The binder, a 64-residue helical minibinder, covered a patch of β-strands and adjoining loops on a PD(D/E)XK endonuclease domain-containing protein from a Chloroflexota bacterium. Two binder helices lay across this surface, which mixed aromatic, aliphatic and polar side chains. Every structure and every effect on binding described here came from computation, not from experiment.

Target sequence: MAEDRPQVDPGPGRRTNTIGHPVERMLNASARDILDALENGFRARADLKGKLAELFMSRHLDGLQRDDVIDHYHWFDQDGVPDFTIWFTDGTMIQLEMKNVRSGTGPLRAETQKTRASRGDPMSRYYRVDHFEIIGACLFNATGRWDYVFARSTDLLRLATDPDYLATMQPIDPAIKHPWYRTLAEVRGIA

Starting binder sequence: NDEIYLILINAHKERKKDTKGLSEEKQKKFFKLFRKLMKLALKNGNVEETKKMFEKFLKKVKSA

Backbone model:
């Protein structure tokens, strides 16, 4: 037959085994297929940026563990649970929430609002101030680099109608000053 | 195992709350015990045993 070079396998059909990245096997799609899909998907890329900010934070925490700064950490992927729980060697524990900054045409800010509300409860989109101890704001959208600034939840702006909740937008001074700090040690007050 | 970590988080918070009025030496003693039990729970990976272990631990803290 003269059609000896048609593309009959859209990618994952050639995965006869355990070769390839676990995500490629999970999705039954090649890495290129996944990247091509993300090229035409703003919301998907925004979600990916959030996950990359978490991934690079996890690698930083791995380094802190090797340096005996932290005892260990856990990276949650569960709604209603902060992204990281970190046990420090000094006996303290923090829960860390990760957010990417927004910069657009307005001031640099972190959006402290959940992606969606629980059914029937509009207040469920707000973070309670005691939901986490520290927010890590990833600066990628402003700088093109996977850098972070940190703030204590108790130092963030509160919702005007209920101070037990955080305001939905937290400004970040470009000079990076209180309540924002460049390292976990600084925001914890031990640097 | 996320469930074990949720047990550890709760136990950490309850220990801190319940030891707040104790001497610094007793608070440090309960923290050391917590850390030992945490490492054992993570090594064993058993949710039911972890629940029982930390229930017993927190009962000891409350009775102190």

Each trial made one replacement in the parent sequence, meaning the best design up to that point.

## Trial 1: K13->R

K13, in the binder's first helix, lay against target M93 and hydrogen-bonded to target Q95. Changing it to arginine was predicted to be harmless but brought no gain, so lysine stayed. Arginine made the same contacts, suggesting that either long, basic side chain could serve.

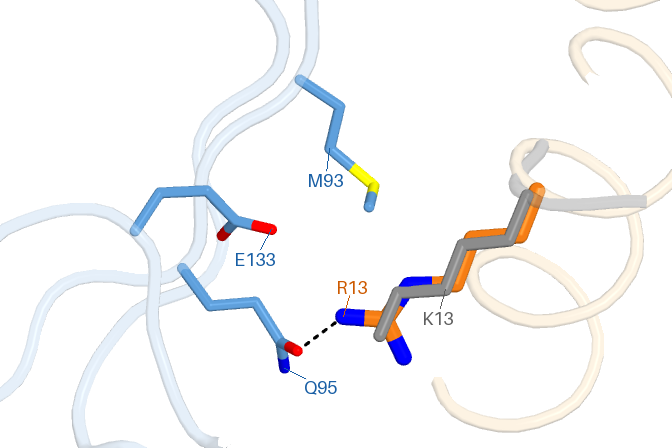
K13->R is shown near target M93 and Q95, with the old side chain gray, the new one orange and target residues blue. Dashes in these pictures mark polar contacts in a single prediction; only those that persist from model to model count as bonds in the text.

## Trial 2: H12->V

The neighboring binder residue, H12, also rested on target M93. With valine in its place, predicted affinity fell. The model could not place this variant reliably, so its contacts offered no explanation.

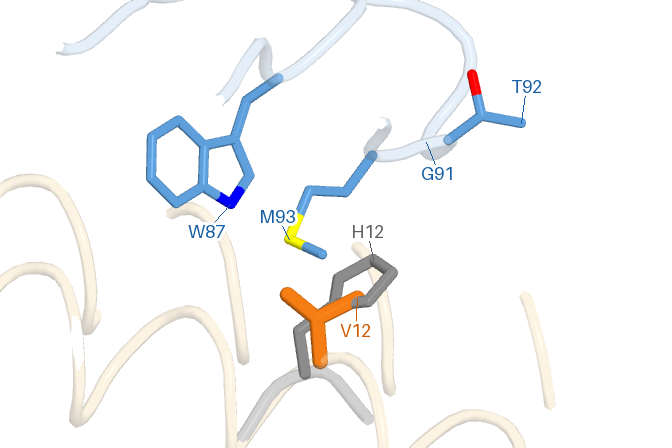
H12->V is shown with target W87, G91, T92 and M93.

## Trial 3: F34->Y

F34, in the binder's second helix, only grazed target W87. Tyrosine here was predicted to be highly advantageous and became part of the parent sequence. Y34 both packed against W87 and hydrogen-bonded to it, while binder R35 settled against target D71. The added hydroxyl probably turned a marginal ring into an anchor, since the indole NH of tryptophan is a good hydrogen-bond donor.

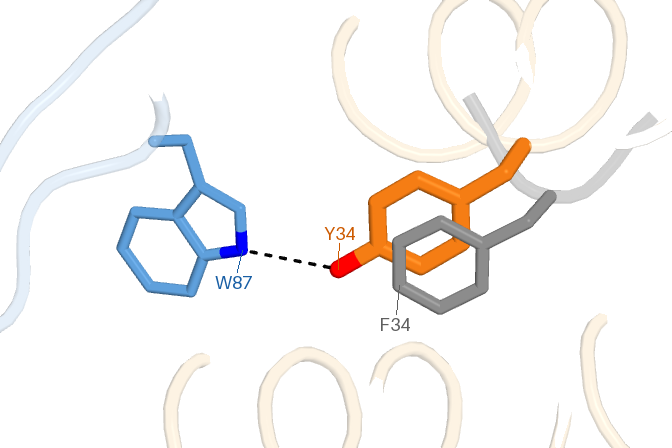
F34->Y is shown beside target W87.

## Trial 4: R35->K

Binder R35, in the second helix, leaned on target D71 and formed a salt bridge with it. The lysine variant scored far below the parent sequence. K35 hardly reached D71, and binder L8 lost contact with target W87. Positive charge alone was apparently insufficient, perhaps because arginine's longer reach and flat guanidinium group suited the carboxylate better.

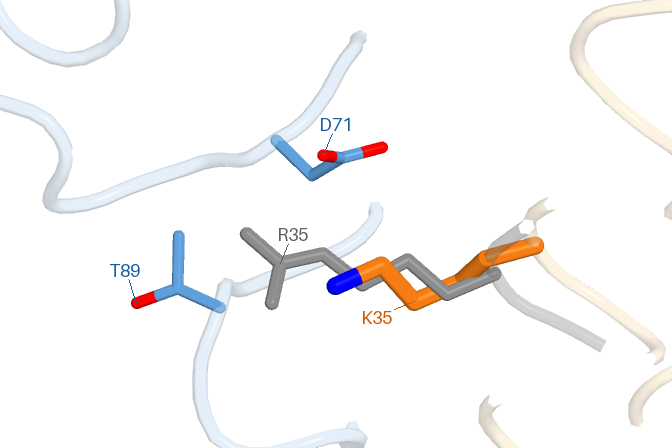
R35->K is shown with target D71 and T89.

## Trial 5: L8->Y

L8, in the binder's first helix, sat against target W87. Its replacement by tyrosine was predicted to be harmful. Y8 still touched W87, and binder D2 and L6 picked up contacts with a target loop, but binder Y5 lost its hold on target H72 and R35 packed less closely on D71. The larger ring may have shifted the binder away from those two target residues.

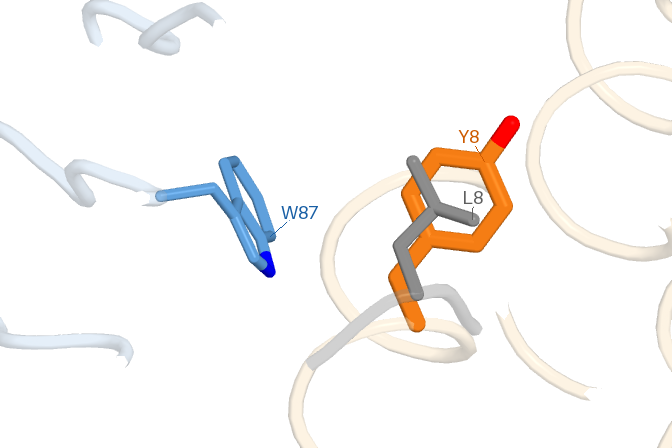
L8->Y is shown beside target W87.

## Trial 6: I9->V

From the first helix, binder I9 touched target F76, T85, W87 and M93. Predicted affinity fell sharply when it became valine. V9 kept the other partners but no longer reached F76. Isoleucine's extra carbon probably completed the fit in this largely hydrophobic site.

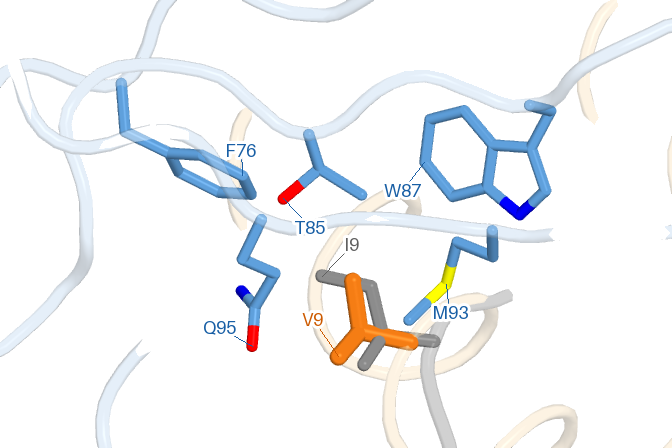
I9->V is shown among target F76, T85, W87 and M93.

## Trial 7: Y34->L

Binder Y34 held target W87 through ring packing and a hydrogen bond. Leucine here was predicted to be severely damaging. L34 found no stable partner on the target, and binder L8 also came away from W87. Together with the phenylalanine result, this suggested that hydrophobicity was not enough and that tyrosine's reach and hydroxyl mattered.

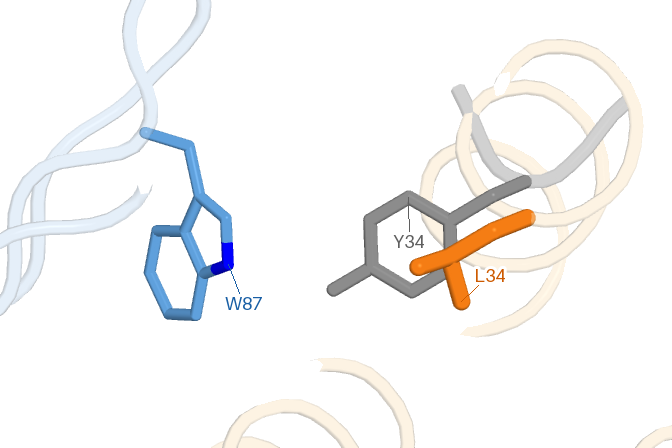
Y34->L is shown beside target W87.

## Trial 8: M38->W

M38, in the binder's second helix, contacted target D71 and W87. The design with tryptophan scored well below the parent sequence, by a large margin. W38 added a contact with target H72, but binder L8 lost its packing on W87 and R35 its packing on D71. A bulky, rigid ring likely displaced neighbors that flexible methionine had accommodated.

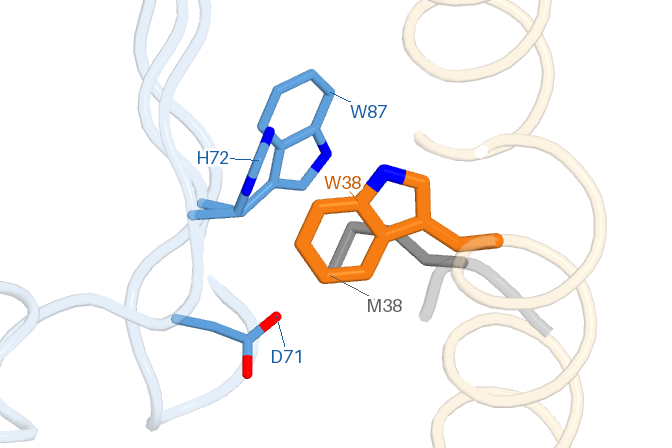
M38->W is shown with target D71, H72 and W87.

## Trial 9: Y5->R

Binder Y5, early in the first helix, packed against target H72, H74, F76 and W87 and hydrogen-bonded to H72. Arginine lowered the predicted affinity. R5 hydrogen-bonded to both histidines and kept all the packing except that on H72. A flexible, charged chain may have fitted this aromatic cluster less well than a ring.

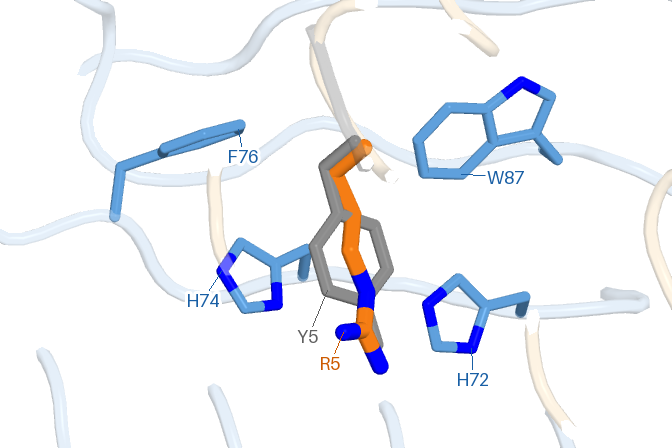
Y5->R is shown among target H72, H74, F76 and W87.

## Trial 10: L42->V

L42, further along the binder's second helix, lay against target H72. Valine was predicted to be helpful and was carried forward. V42 still touched H72, and binder K39 gained packing and a salt bridge with target D71. The shorter side chain may have let this end of the helix sit closer to the target.

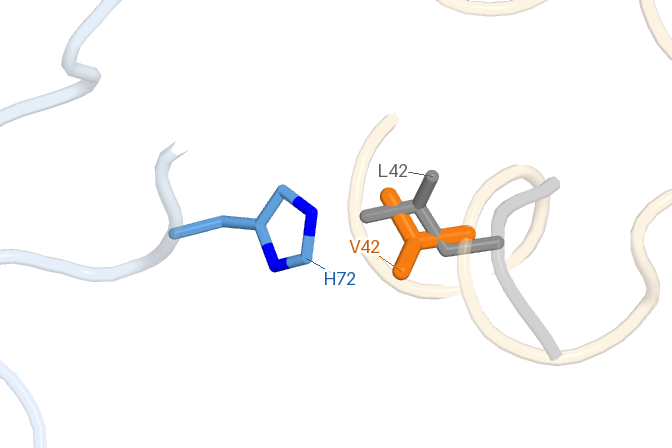
L42->V is shown beside target H72.

## Trial 11: M38->R

Binder M38, still touching target D71 and W87, was next replaced with arginine. This was predicted to be damaging. R38 formed a salt bridge with D71 and stayed against W87, but binder K39 lost its D71 contacts and Y34 its packing on W87. The new charge seemed to compete for an aspartate that already had partners. Like tryptophan, arginine disturbed its neighbors.

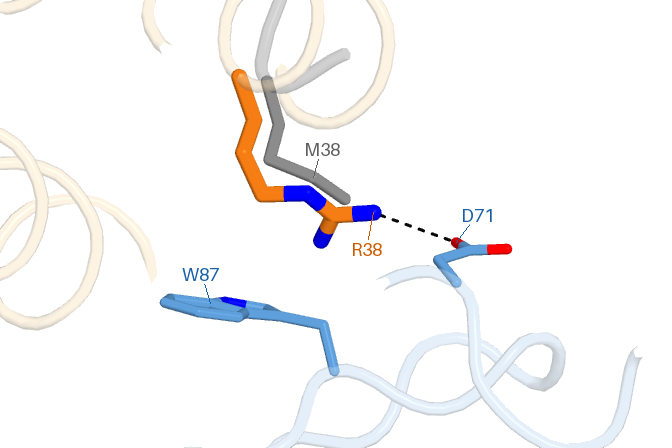
M38->R is shown with target D71 and W87.

## Trial 12: R35->K

Lysine was tried again in place of binder R35, which still packed and paired with target D71, now in the parent sequence containing V42. Predicted affinity dropped steeply. This time K35 kept both interactions, but binder M38 and K39 lost packing on D71, and Y34 on W87. Arginine's advantage therefore seemed to go beyond the salt bridge, possibly to supporting the surrounding packing.

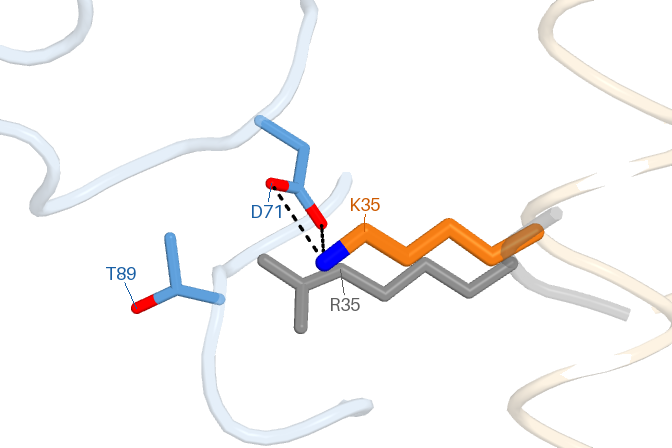
R35->K is shown near target D71 and T89.

## Trial 13: K39->P

K39, in the binder's second helix, lay against target D71 and formed a salt bridge with it. Proline was predicted to be very harmful. P39 made no lasting target contact, and binder Y34, M38 and V42 each lost packing. Proline lacks both the charge and the backbone NH needed for helical hydrogen bonding, so the wider losses plausibly reflected a distorted helix.

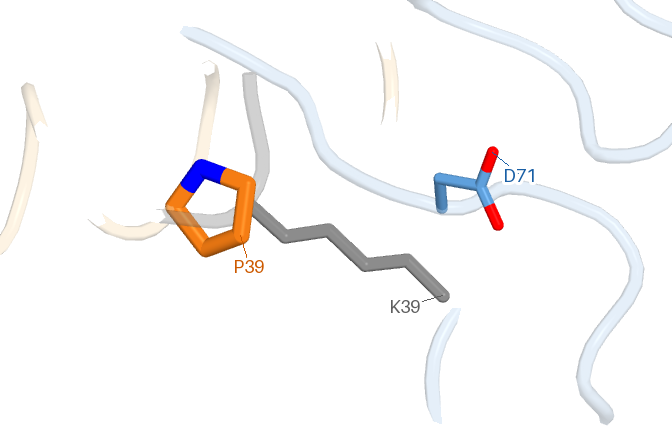
K39->P is shown beside target D71.

## Trial 14: Y5->F

Phenylalanine next replaced binder Y5, which packed in the target's aromatic cluster and hydrogen-bonded to H72. The replacement was predicted to be tolerated, without improvement, and tyrosine remained. F5 lost the hydrogen bond but kept all the packing, implying that the ring contributed more than the hydroxyl.

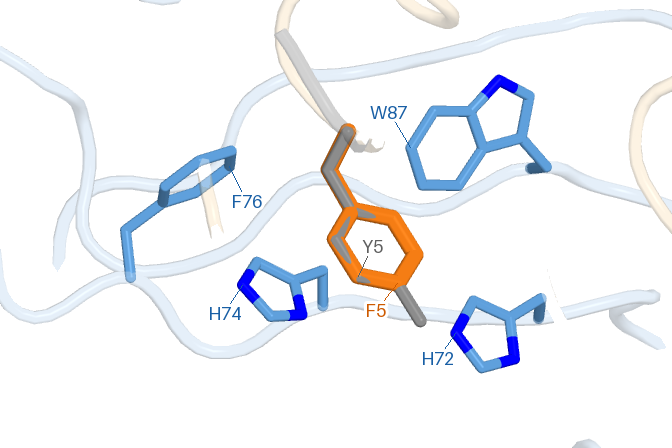
Y5->F is shown among target H72, H74, F76 and W87.

## Trial 15: Y5->H

Binder Y5, with those same contacts, was then changed to histidine. Predicted affinity rose, and H5 entered the parent sequence. It hydrogen-bonded to target H72 and H74 and packed on H74, F76 and W87. Arginine had made the same contacts yet scored below its parent, so contacts alone did not explain the gain. Histidine may have succeeded by offering those hydrogen bonds from a compact aromatic ring.

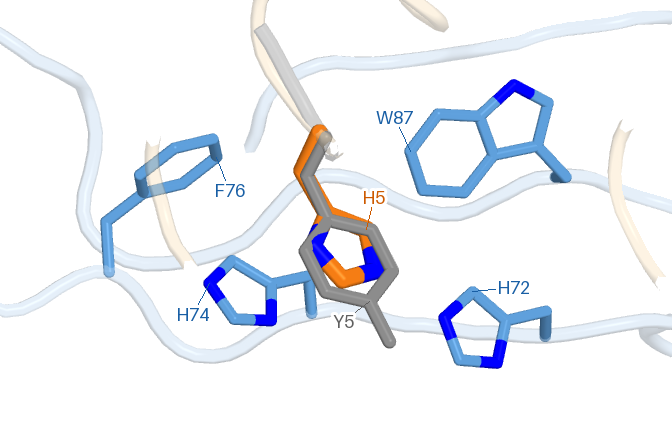
Y5->H is shown among target H72, H74, F76 and W87.

## Trial 16: I9->F

Binder I9, nestled against target F76, T85, W87 and M93, was replaced with phenylalanine. The variant scored below the parent sequence. F9 kept only M93 from that set and touched target Q95 instead, as though the ring had swung out of the site. With valine apparently too small and phenylalanine too large, isoleucine fitted best of those tried.

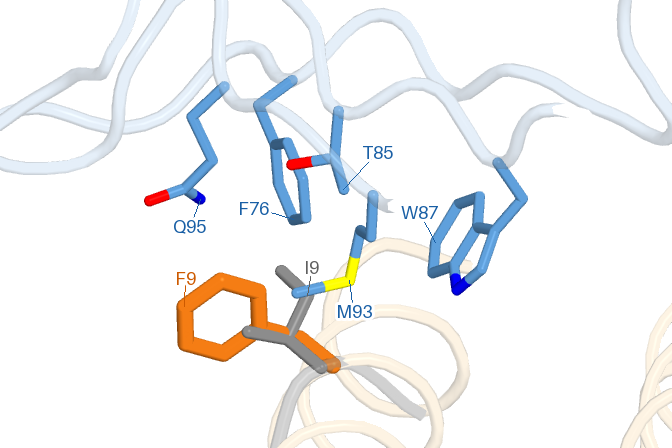
I9->F is shown with target F76, T85, W87, M93 and Q95.

## The resulting design

The best design carried Y5->H + F34->Y + L42->V. Its predicted affinity was far above that of the starting binder, and its interface was modelled with confidence.

Final binder sequence: NDEIHLILINAHKERKKDTKGLSEEKQKKFFKLYRKLMKLAVKNGNVEETKKMFEKFLKKVKSA

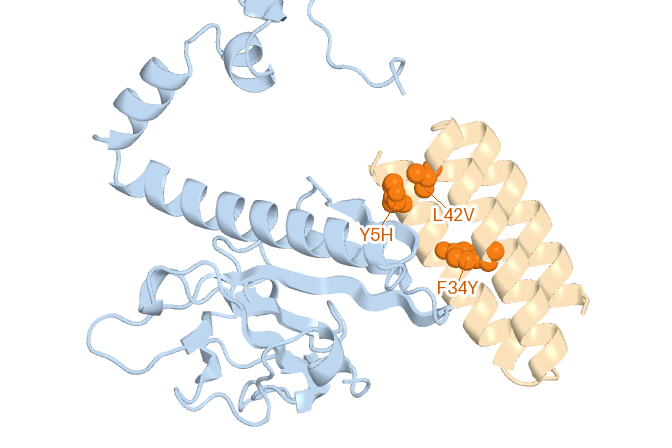
The whole final complex is shown with the target pale blue, the binder pale orange and the side chains that differ from the start as orange spheres.

## What the target asked of a binder

The predictions favored a binder built around target W87, with tyrosine at binder position 34 to hydrogen-bond to it, isoleucine at 9 to fill the adjoining site, and leucine at 8 and methionine at 38 alongside. The target's H72, H74 and F76 preferred a ring at binder position 5, with histidine the best tried. Near target D71 and H72, the favored binder residues were arginine at 35, lysine at 39 and a compact valine at 42. Beside target M93, histidine at 12 was worth keeping, while 13 accepted lysine or arginine.

The predictions argued against large rings at binder positions 8, 9 and 38, valine at 9 or 12, leucine at 34, lysine at 35, arginine at 5 or 38, and proline within the second helix at 39. A new contact was a poor bargain when it cost neighboring residues theirs.